The target is the putative HNH nuclease YajD from Bacteroidales.

Target sequence: MPYLKKAKKQHNPSNNRIERQKIYNTDRWHKLRASKLMRSPLCEVCLSKGVITPAFHIHHIDSFMNYEGMKRKEVAYNPDNLMSICEQCHNKLHNQIQRW

Starting minibinder sequence: QNPYKNNLEIITLSEDEFKKKLAEYREKYPGREQVYPDGKSKVYIFVSKGPIIVRDGKRYQEETSYVFYVKNGKYQLLVMSNLVEIIDN

Backbone model:
Amino acid sequence: MPYLKKAKKQHNPSNNRIERQKIYNTDRWHKLRASKLMRSPLCEVCLSKGVITPAFHIHHIDSFMNYEGMKRKEVAYNPDNLMSICEQCHNKLHNQIQRW
Amino acid sequence: QNPYKNNLEIITLSEDEFKKKLAEYREKYPGREQVYPDGKSKVYIFVSKGPIIVRDGKRYQEETSYVFYVKNGKYQLLVMSNLVEIIDN
Repeated sequence: MPYLKKAKKQHNPSNNRIERQKIYNTDRWHKLRASKLMRSPLCEVCLSKGVITPAFHIHHIDSFMNYEGMKRKEVAYNPDNLMSICEQCHNKLHNQIQRW
Repeated sequence: QNPYKNNLEIITLSEDEFKKKLAEYREKYPGREQVYPDGKSKVYIFVSKGPIIVRDGKRYQEETSYVFYVKNGKYQLLVMSNLVEIIDN
């Protein structure tokens, strides 16, 4: 019986940073982010636990880096794929640890 | 990306002040209500845009969110301002 191992994570190479910048460093993103934060100014994670916490970041529920080309943009700019989160929740997600 | 220069304040109001301000803000700003997970309590959220601020050669839109809620018997108004960089392409 082969042992199940954690999926090998690809390190965050410079190309991944460049590709994210193409999404984030746009007028389209800044308008979308501002609109989402204006409409959802509370951390949605904290709110689900009954805690009122201001949001400072927007999290993509489905990472657009899972896609390429036009699909990546569709996922990245879909308002339904956005969640407002607080600094603490953002920092937890930023320390990404893949789990099984 | 925005430098986290938000000014965050929670103001406790009397019930009468809360109701008066809530009615005023409903008329003045775009907003919505959102239900707490308990299904019984509501949060009223309003947003305004302030002036465009130029700092170090960059342009920023000032945004302010106003959140009205009742929690633990307190009538509270949360005010949060952010600077959001404007990038023209």

None of these binders has been made or tested; their structures and binding effects are all computed.

The first step is E85→T, and the variant's predicted affinity comes out behind that of the starting design. Position 85 lies on the binder's fifth strand, where threonine removes a negative charge. Neither design can be placed reliably on the target, so contacts cannot explain the loss. The start remains the parent, the design on which the next replacement is made.

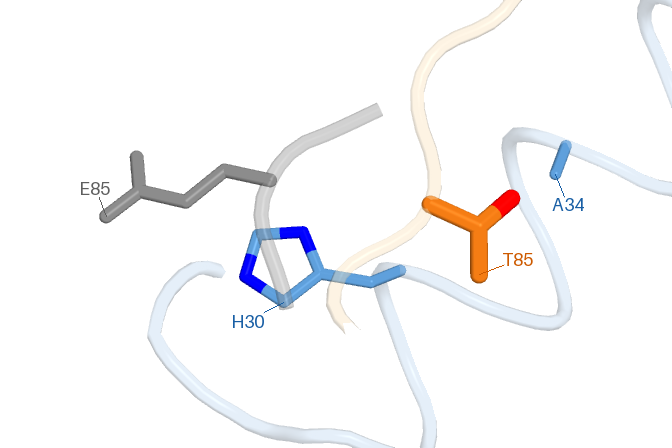
E85→T near target H30 and A34, with the old binder overlaid on the new pose, the old side chain gray, the new one orange and target residues blue. In every panel, a dashed line is a polar contact in that particular model; the description keeps to bonds found in a majority of the models.

Given V43→F, the model expects essentially unaltered binding. The phenylalanine, on strand 3, rests against target L42, L47 and I52. An aromatic ring is a reasonable partner for this hydrophobic patch, but it brings no clear advantage, and the parent keeps valine.

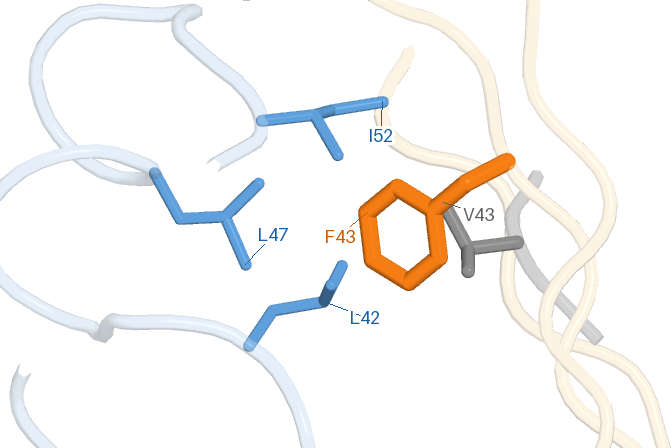
V43→F beside target L42, L47 and I52.

Bearing P37→W + M80→Y, the binder is predicted to bind less strongly. These replacements put large aromatic groups in a loop and on strand 5. The binding geometry is uncertain both before and after, leaving the cause open, and neither is kept.

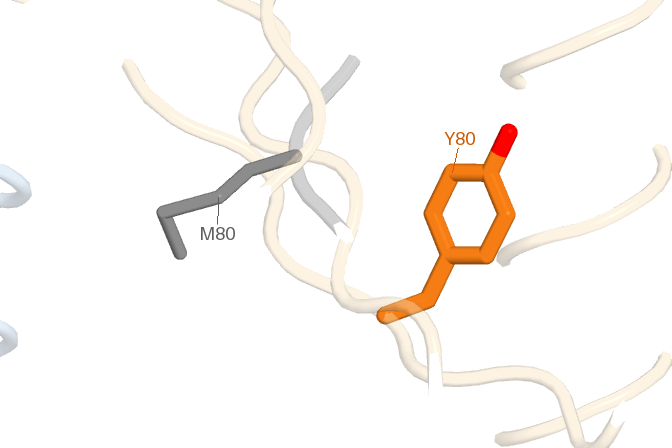
M80→Y, with the old binder overlaid on the new pose and no target residue close enough to draw.

The I45→L + S65→W variant shows reduced binding in the model. It alters side-chain branching on strand 3 and trades a small hydroxyl for a bulky indole on strand 4. Again there is no dependable complex to interpret, and the parent stands.

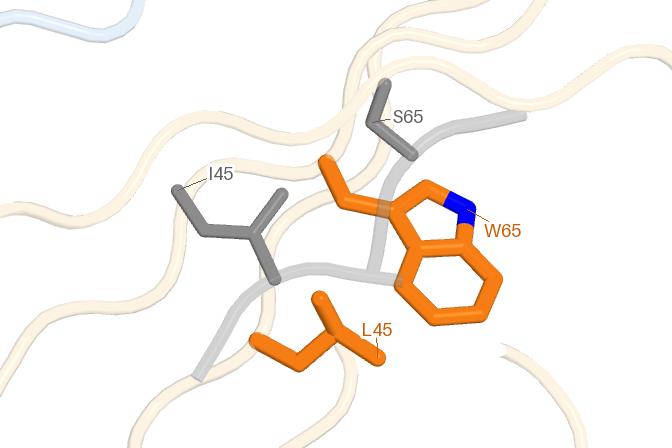
I45→L + S65→W, with the old binder overlaid on the new pose and no target residue within drawing range.

The predicted affinity of Y36→L + V47→K comes out far ahead of the parent's. A binder that had no settled position now has one: its loop residue L36 grazes target L47, G50 and I52, while its K47, on strand 3, lies against target M38. Lysine may reach the target helix better than the short valine can, and leucine may fit the loop more easily than tyrosine. Their contributions cannot be separated, and both enter the new parent.

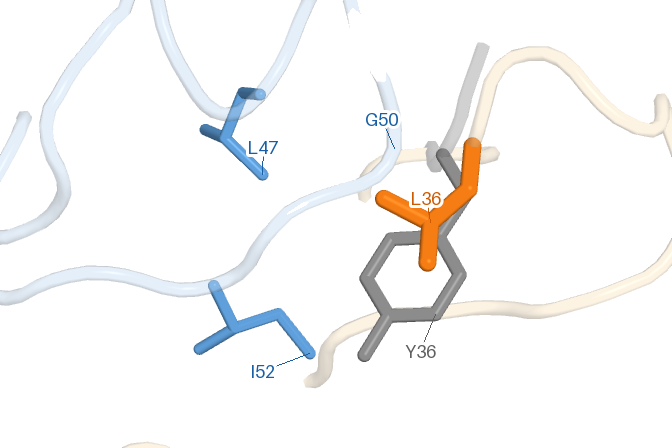
Y36→L beside target L47, G50 and I52.

With V67→M, the model expects greatly diminished binding. The parent's valine, on strand 4, nestles against target P41 and L42, whereas the methionine variant has no reliable placement. Both side chains are hydrophobic, so the likely problem is shape: a longer chain may not fit where the sheet meets this target loop. Valine stays.

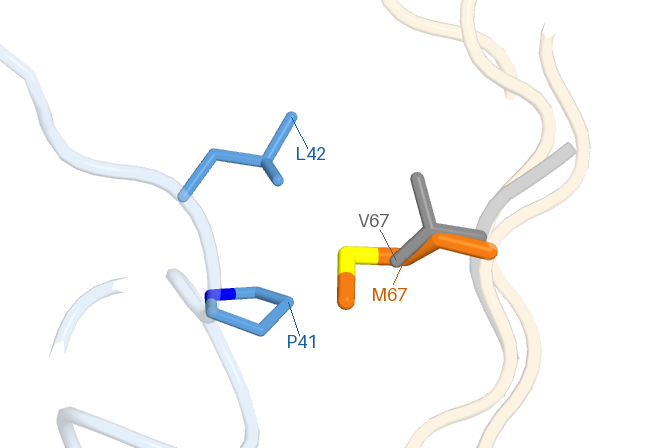
V67→M beside target P41 and L42.

Carrying L78→V, the binder is predicted to hold the target far less strongly. Leucine reaches from strand 5 to target P54, and with valine the complex becomes uncertain. Valine is shorter and branches closer to the backbone, so it probably cannot span the same gap. The replacement is dropped.

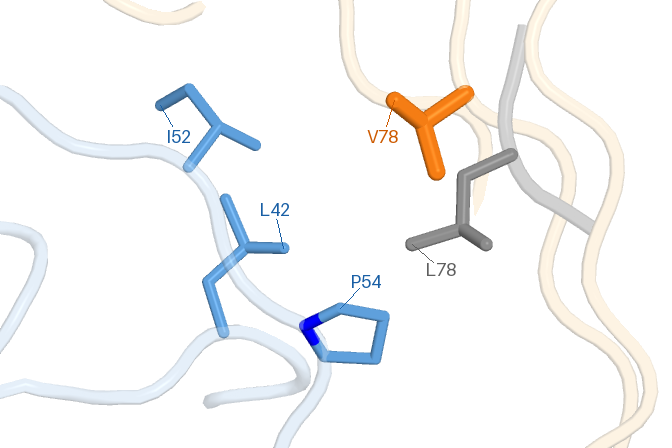
L78→V near target L42, I52 and P54.

The N82→M variant shows greatly improved binding in the model. Asparagine on strand 5 only brushes A34 and M38 of the target helix. Methionine settles against target L37 and M38, and the binder's V84 gains contact with target A34. Exchanging a polar amide for a flexible hydrophobic chain plausibly suits this nonpolar helix face, since burying an amide without hydrogen-bond partners is costly. This variant becomes the parent.

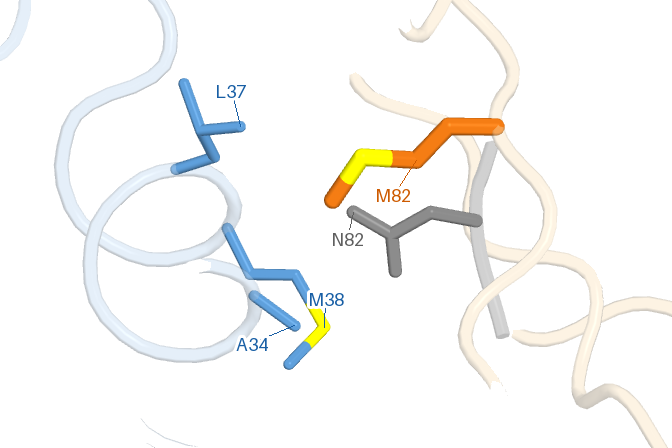
N82→M beside target A34, L37 and M38.

Set against that parent, N6→P + K71→Q comes out ahead in predicted affinity. Neither original residue touches the target consistently. Now the loop proline meets target F56, and the strand 4 glutamine lies against target I52 and hydrogen-bonds to its backbone. The binder's N-terminus also rearranges: N2 and Y4 leave target F56, and Y4 instead contacts target H30 and forms a backbone hydrogen bond to target R33. Farther away, binder K58 gains a salt bridge with target D27. Proline rings sit well on aromatic faces and glutamine is a good partner for exposed backbone, so either replacement could be responsible. Both are carried forward.

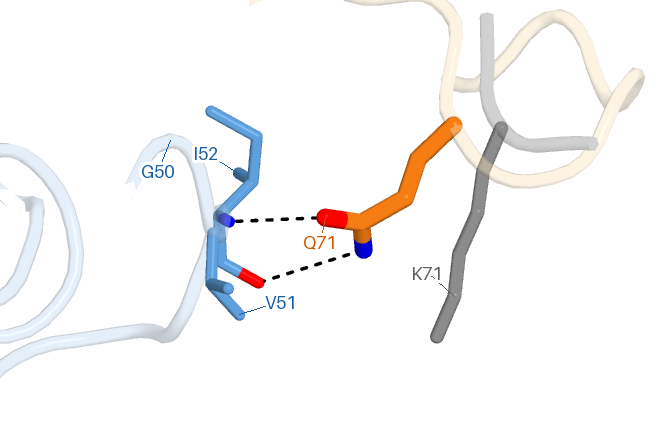
K71→Q beside target G50, V51 and I52.

Given K47→H + L78→M, the expected binding is about the same. Histidine exchanges lysine's packing against target M38 for a hydrogen bond to that residue's backbone and contact with target R39. Methionine keeps target P54 and adds L42, while binder E85 and I87 lose their packing against target D27 and K31, respectively. Gains and losses may cancel, and the parent is retained. That methionine is tolerated at 78 while valine is not supports the idea that reach matters there.

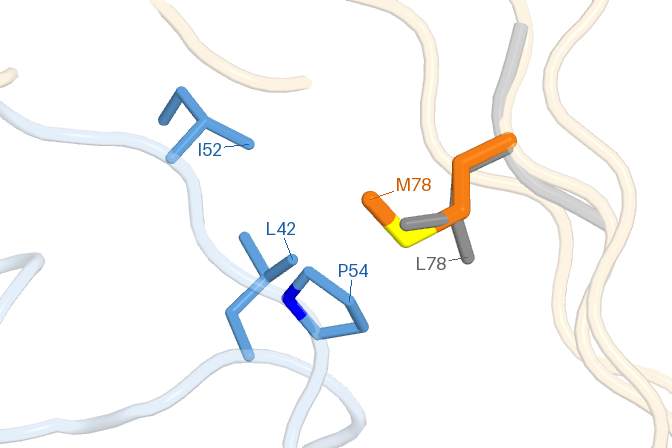
L78→M near target L42, I52 and P54.

Bearing Y69→L + V84→S, the binder attaches far less strongly in the prediction. On strand 4, leucine still meets target I52 as tyrosine does, but binder V43 loses that contact and Q71 loses its hydrogen bond. Serine only skims target K31 and A34, where valine sits firmly against A34. Binder E85 also slips from target D27, although P6 picks up target L37. Thinner hydrophobic coverage at either site could account for the result, and neither replacement is kept.

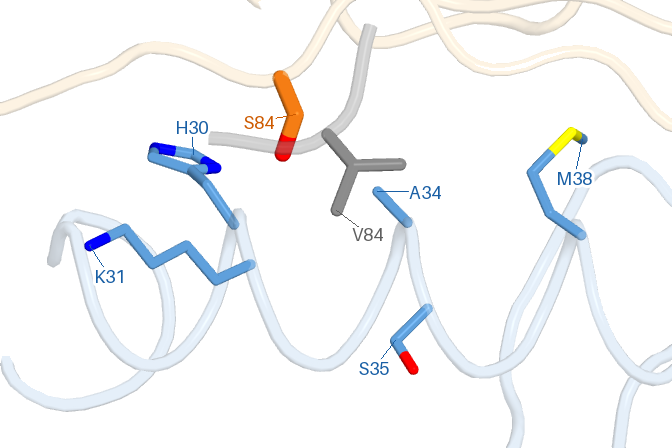
V84→S near target H30, K31, A34, S35 and M38.

The I10→L + S65→F variant shows sharply reduced predicted binding. Binder I10, on strand 1, has no lasting target contact, but S65 hydrogen-bonds to the backbone of target M38 and touches P41. The variant no longer docks in a dependable way. Phenylalanine cannot make that side-chain hydrogen bond and may crowd the site, though an effect of L10 on the binder's fold cannot be excluded. The parent stands.

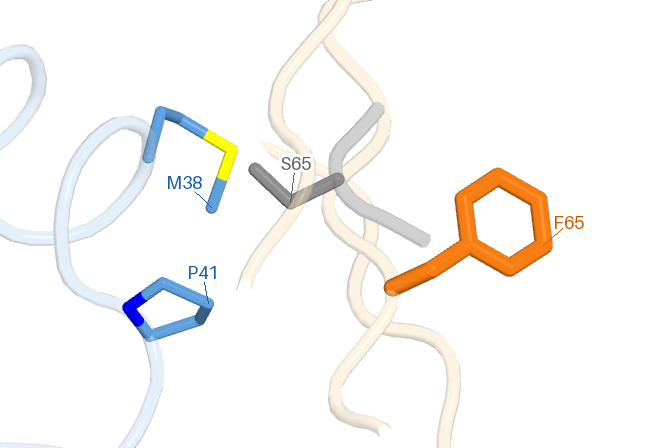
S65→F near target M38 and P41, with the variant overlaid on the parent's pose.

The computed affinity of R32→E + M80→V falls behind the parent's. Arginine on strand 2 hydrogen-bonds to the backbone of target R39, whereas glutamate finds no steady partner. Methionine covers target M38 and P41, which valine scarcely reaches. Binder I45 and V67 also lose target P41, and K47 loses target M38, suggesting that the middle of the interface loosens. Either replacement may contribute, and both are set aside.

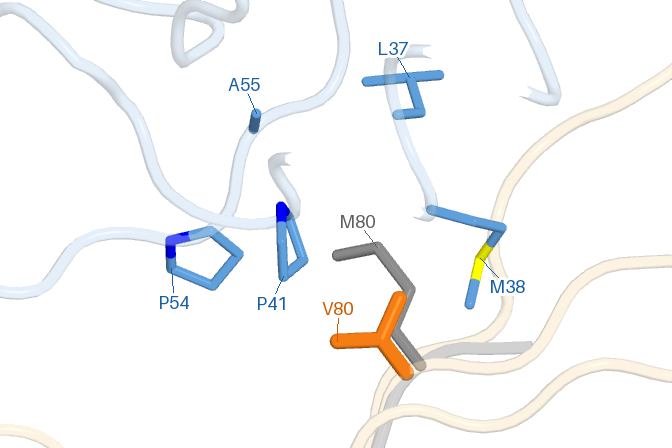
M80→V near target L37, M38, P41, P54 and A55.

Given V67→L + M82→D, the model expects much weaker binding. The parent's valine meets target P41 and L42, and its methionine covers target A34, L37 and M38, but the variant finds no settled position. Leucine may be too large at 67, as methionine appears to be, and aspartate would press a charge against a nonpolar surface. Neither is carried forward.

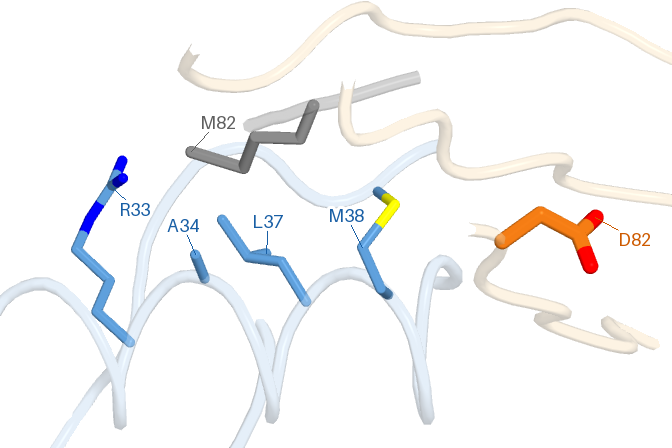
M82→D near target R33, A34, L37 and M38, with the variant overlaid on the parent's pose.

With S65→N + S81→N, the binder's predicted grip is little changed. Asparagine at 65 preserves the hydrogen bond to target M38's backbone and the contact with P41, and also leans against M38. Position 81, on strand 5, gives up only a glancing touch of target M38. Meanwhile, binder I45 and V67 lose target P41, and K47 loses target M38. Position 65 seems to accept a modest polar residue that keeps the hydrogen bond, but with no net gain the parent stays.

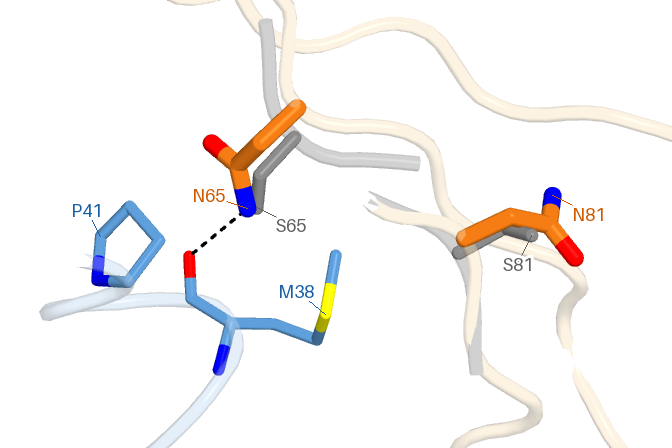
S65→N + S81→N near target M38 and P41.

The Y4→N + M82→A variant shows roughly unchanged binding in the model. Asparagine loses tyrosine's contact with target H30 but keeps the backbone hydrogen bond to target R33, which needs no particular side chain. Alanine retains target M38 while giving up A34 and L37. This hints that being nonpolar matters more than being long at 82, although the paired replacement blurs the comparison. The parent is retained.

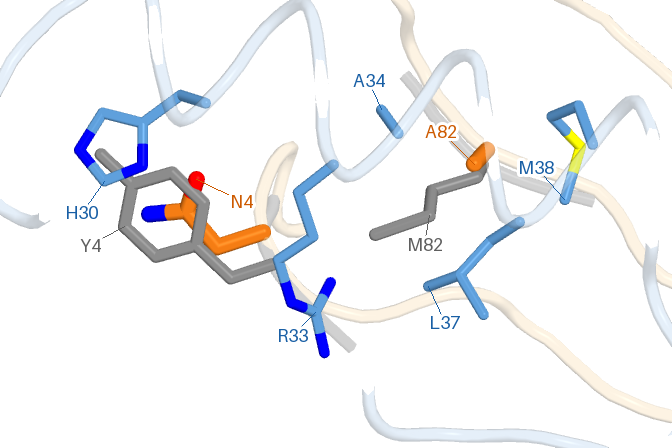
Y4→N + M82→A near target H30, R33, A34, L37 and M38.

The predicted affinity of K47→H alone comes out even with the parent's. Histidine again swaps packing against target M38 for a hydrogen bond to its backbone and contact with target R39. These appear to be comparable ways of engaging the end of the helix, and lysine stays.

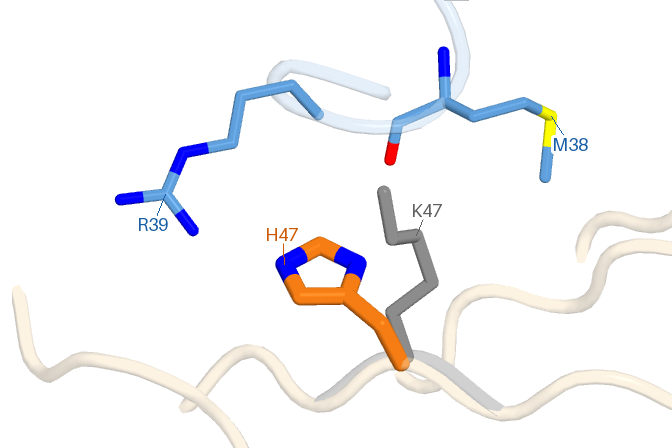
K47→H beside target M38 and R39.

Given L8→F + Y69→F, the model expects greatly diminished binding. Position 8, on strand 1, still meets target P54 and F56, and position 69 still meets target I52, so the local contacts do not explain the drop. Elsewhere, binder K47 leaves target M38, and binder K58 and E85 lose their salt bridge and packing with target D27. Extra bulk at 8 or the missing hydroxyl at 69 may shift how the binder sits. Both replacements are dropped.

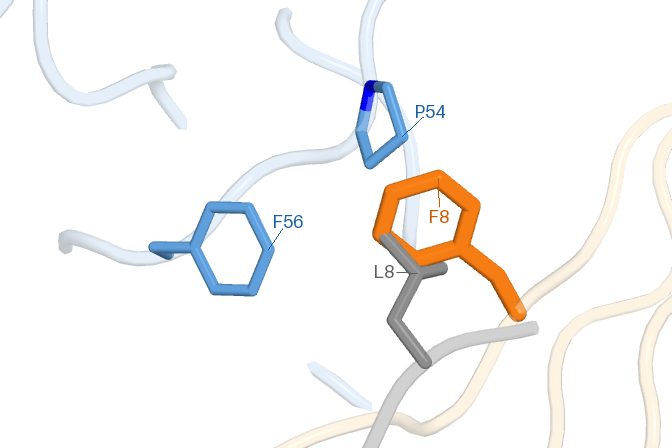
L8→F beside target P54 and F56.

Bearing E63→L + M82→F, the binder is predicted to bind far less strongly. Leucine on strand 4 touches target M38 as glutamate does, and phenylalanine keeps methionine's partners, target A34, L37 and M38. However, binder M80 loses target M38, and the K58 salt bridge and E85 packing at target D27 disappear again. A rigid ring may prop the sheet away from the helix, or losing the glutamate may disturb its neighbors. The parent stands.

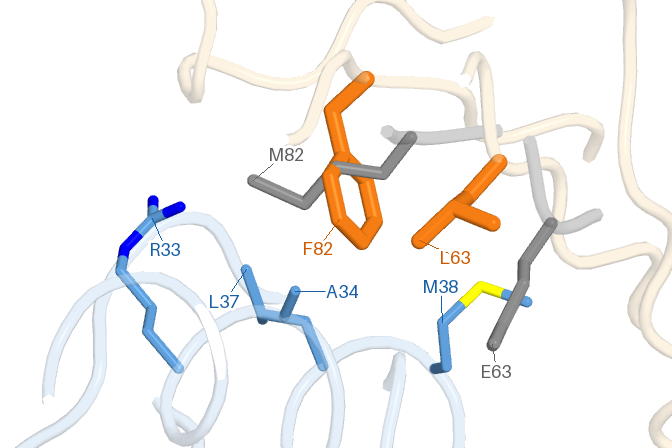
E63→L + M82→F near target R33, A34, L37 and M38.

The best design overall carries N6→P + Y36→L + V47→K + K71→Q + N82→M. Its predicted binding is far stronger than that of the start, and its modelled interface is well defined.

Final sequence: QNPYKPNLEIITLSEDEFKKKLAEYREKYPGREQVLPDGKSKVYIFKSKGPIIVRDGKRYQEETSYVFYVQNGKYQLLVMSMLVEIIDN

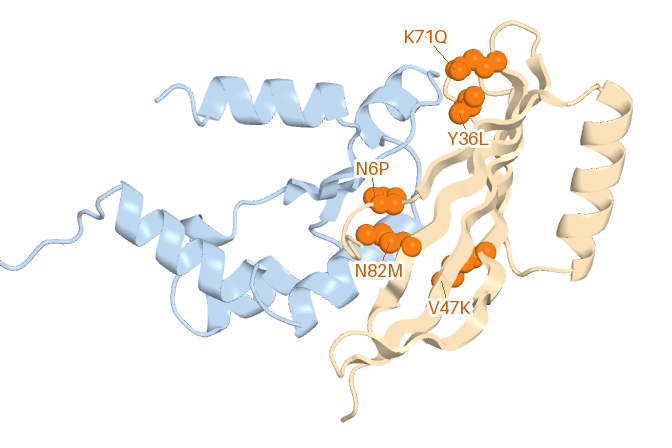
The final complex, with the target pale blue, the binder pale orange and the side chains that differ from the start as orange spheres.

The predictions favor a binder whose sheet lays well-fitted nonpolar side chains over the target's A34, L37 and M38 helix face and the neighboring P41, L42, I52, P54 and F56. Binder M80, M82 and V84 cover the helix, with alanine apparently acceptable at 82. Position 67 does best with compact valine, 78 with the reach of leucine or methionine, and 47 with lysine or histidine. Binder L36, V43 and Y69 gather around target I52, while binder P6 and L8 meet target F56.

Polar contacts complete the preferred interface: a small hydrogen-bonding residue at binder 65 for the backbone of target M38, binder R32 and Q71 for the backbones of target R39 and I52, and binder K58 opposite target D27. The predictions argue against lengthening 67 or shortening 78. With less certainty, because the replacements come in pairs, they also disfavor aromatic bulk at 8, 65, 80 or 82, a negative charge at 32 or 82, valine at 80, serine at 84 and the loss of tyrosine at 69.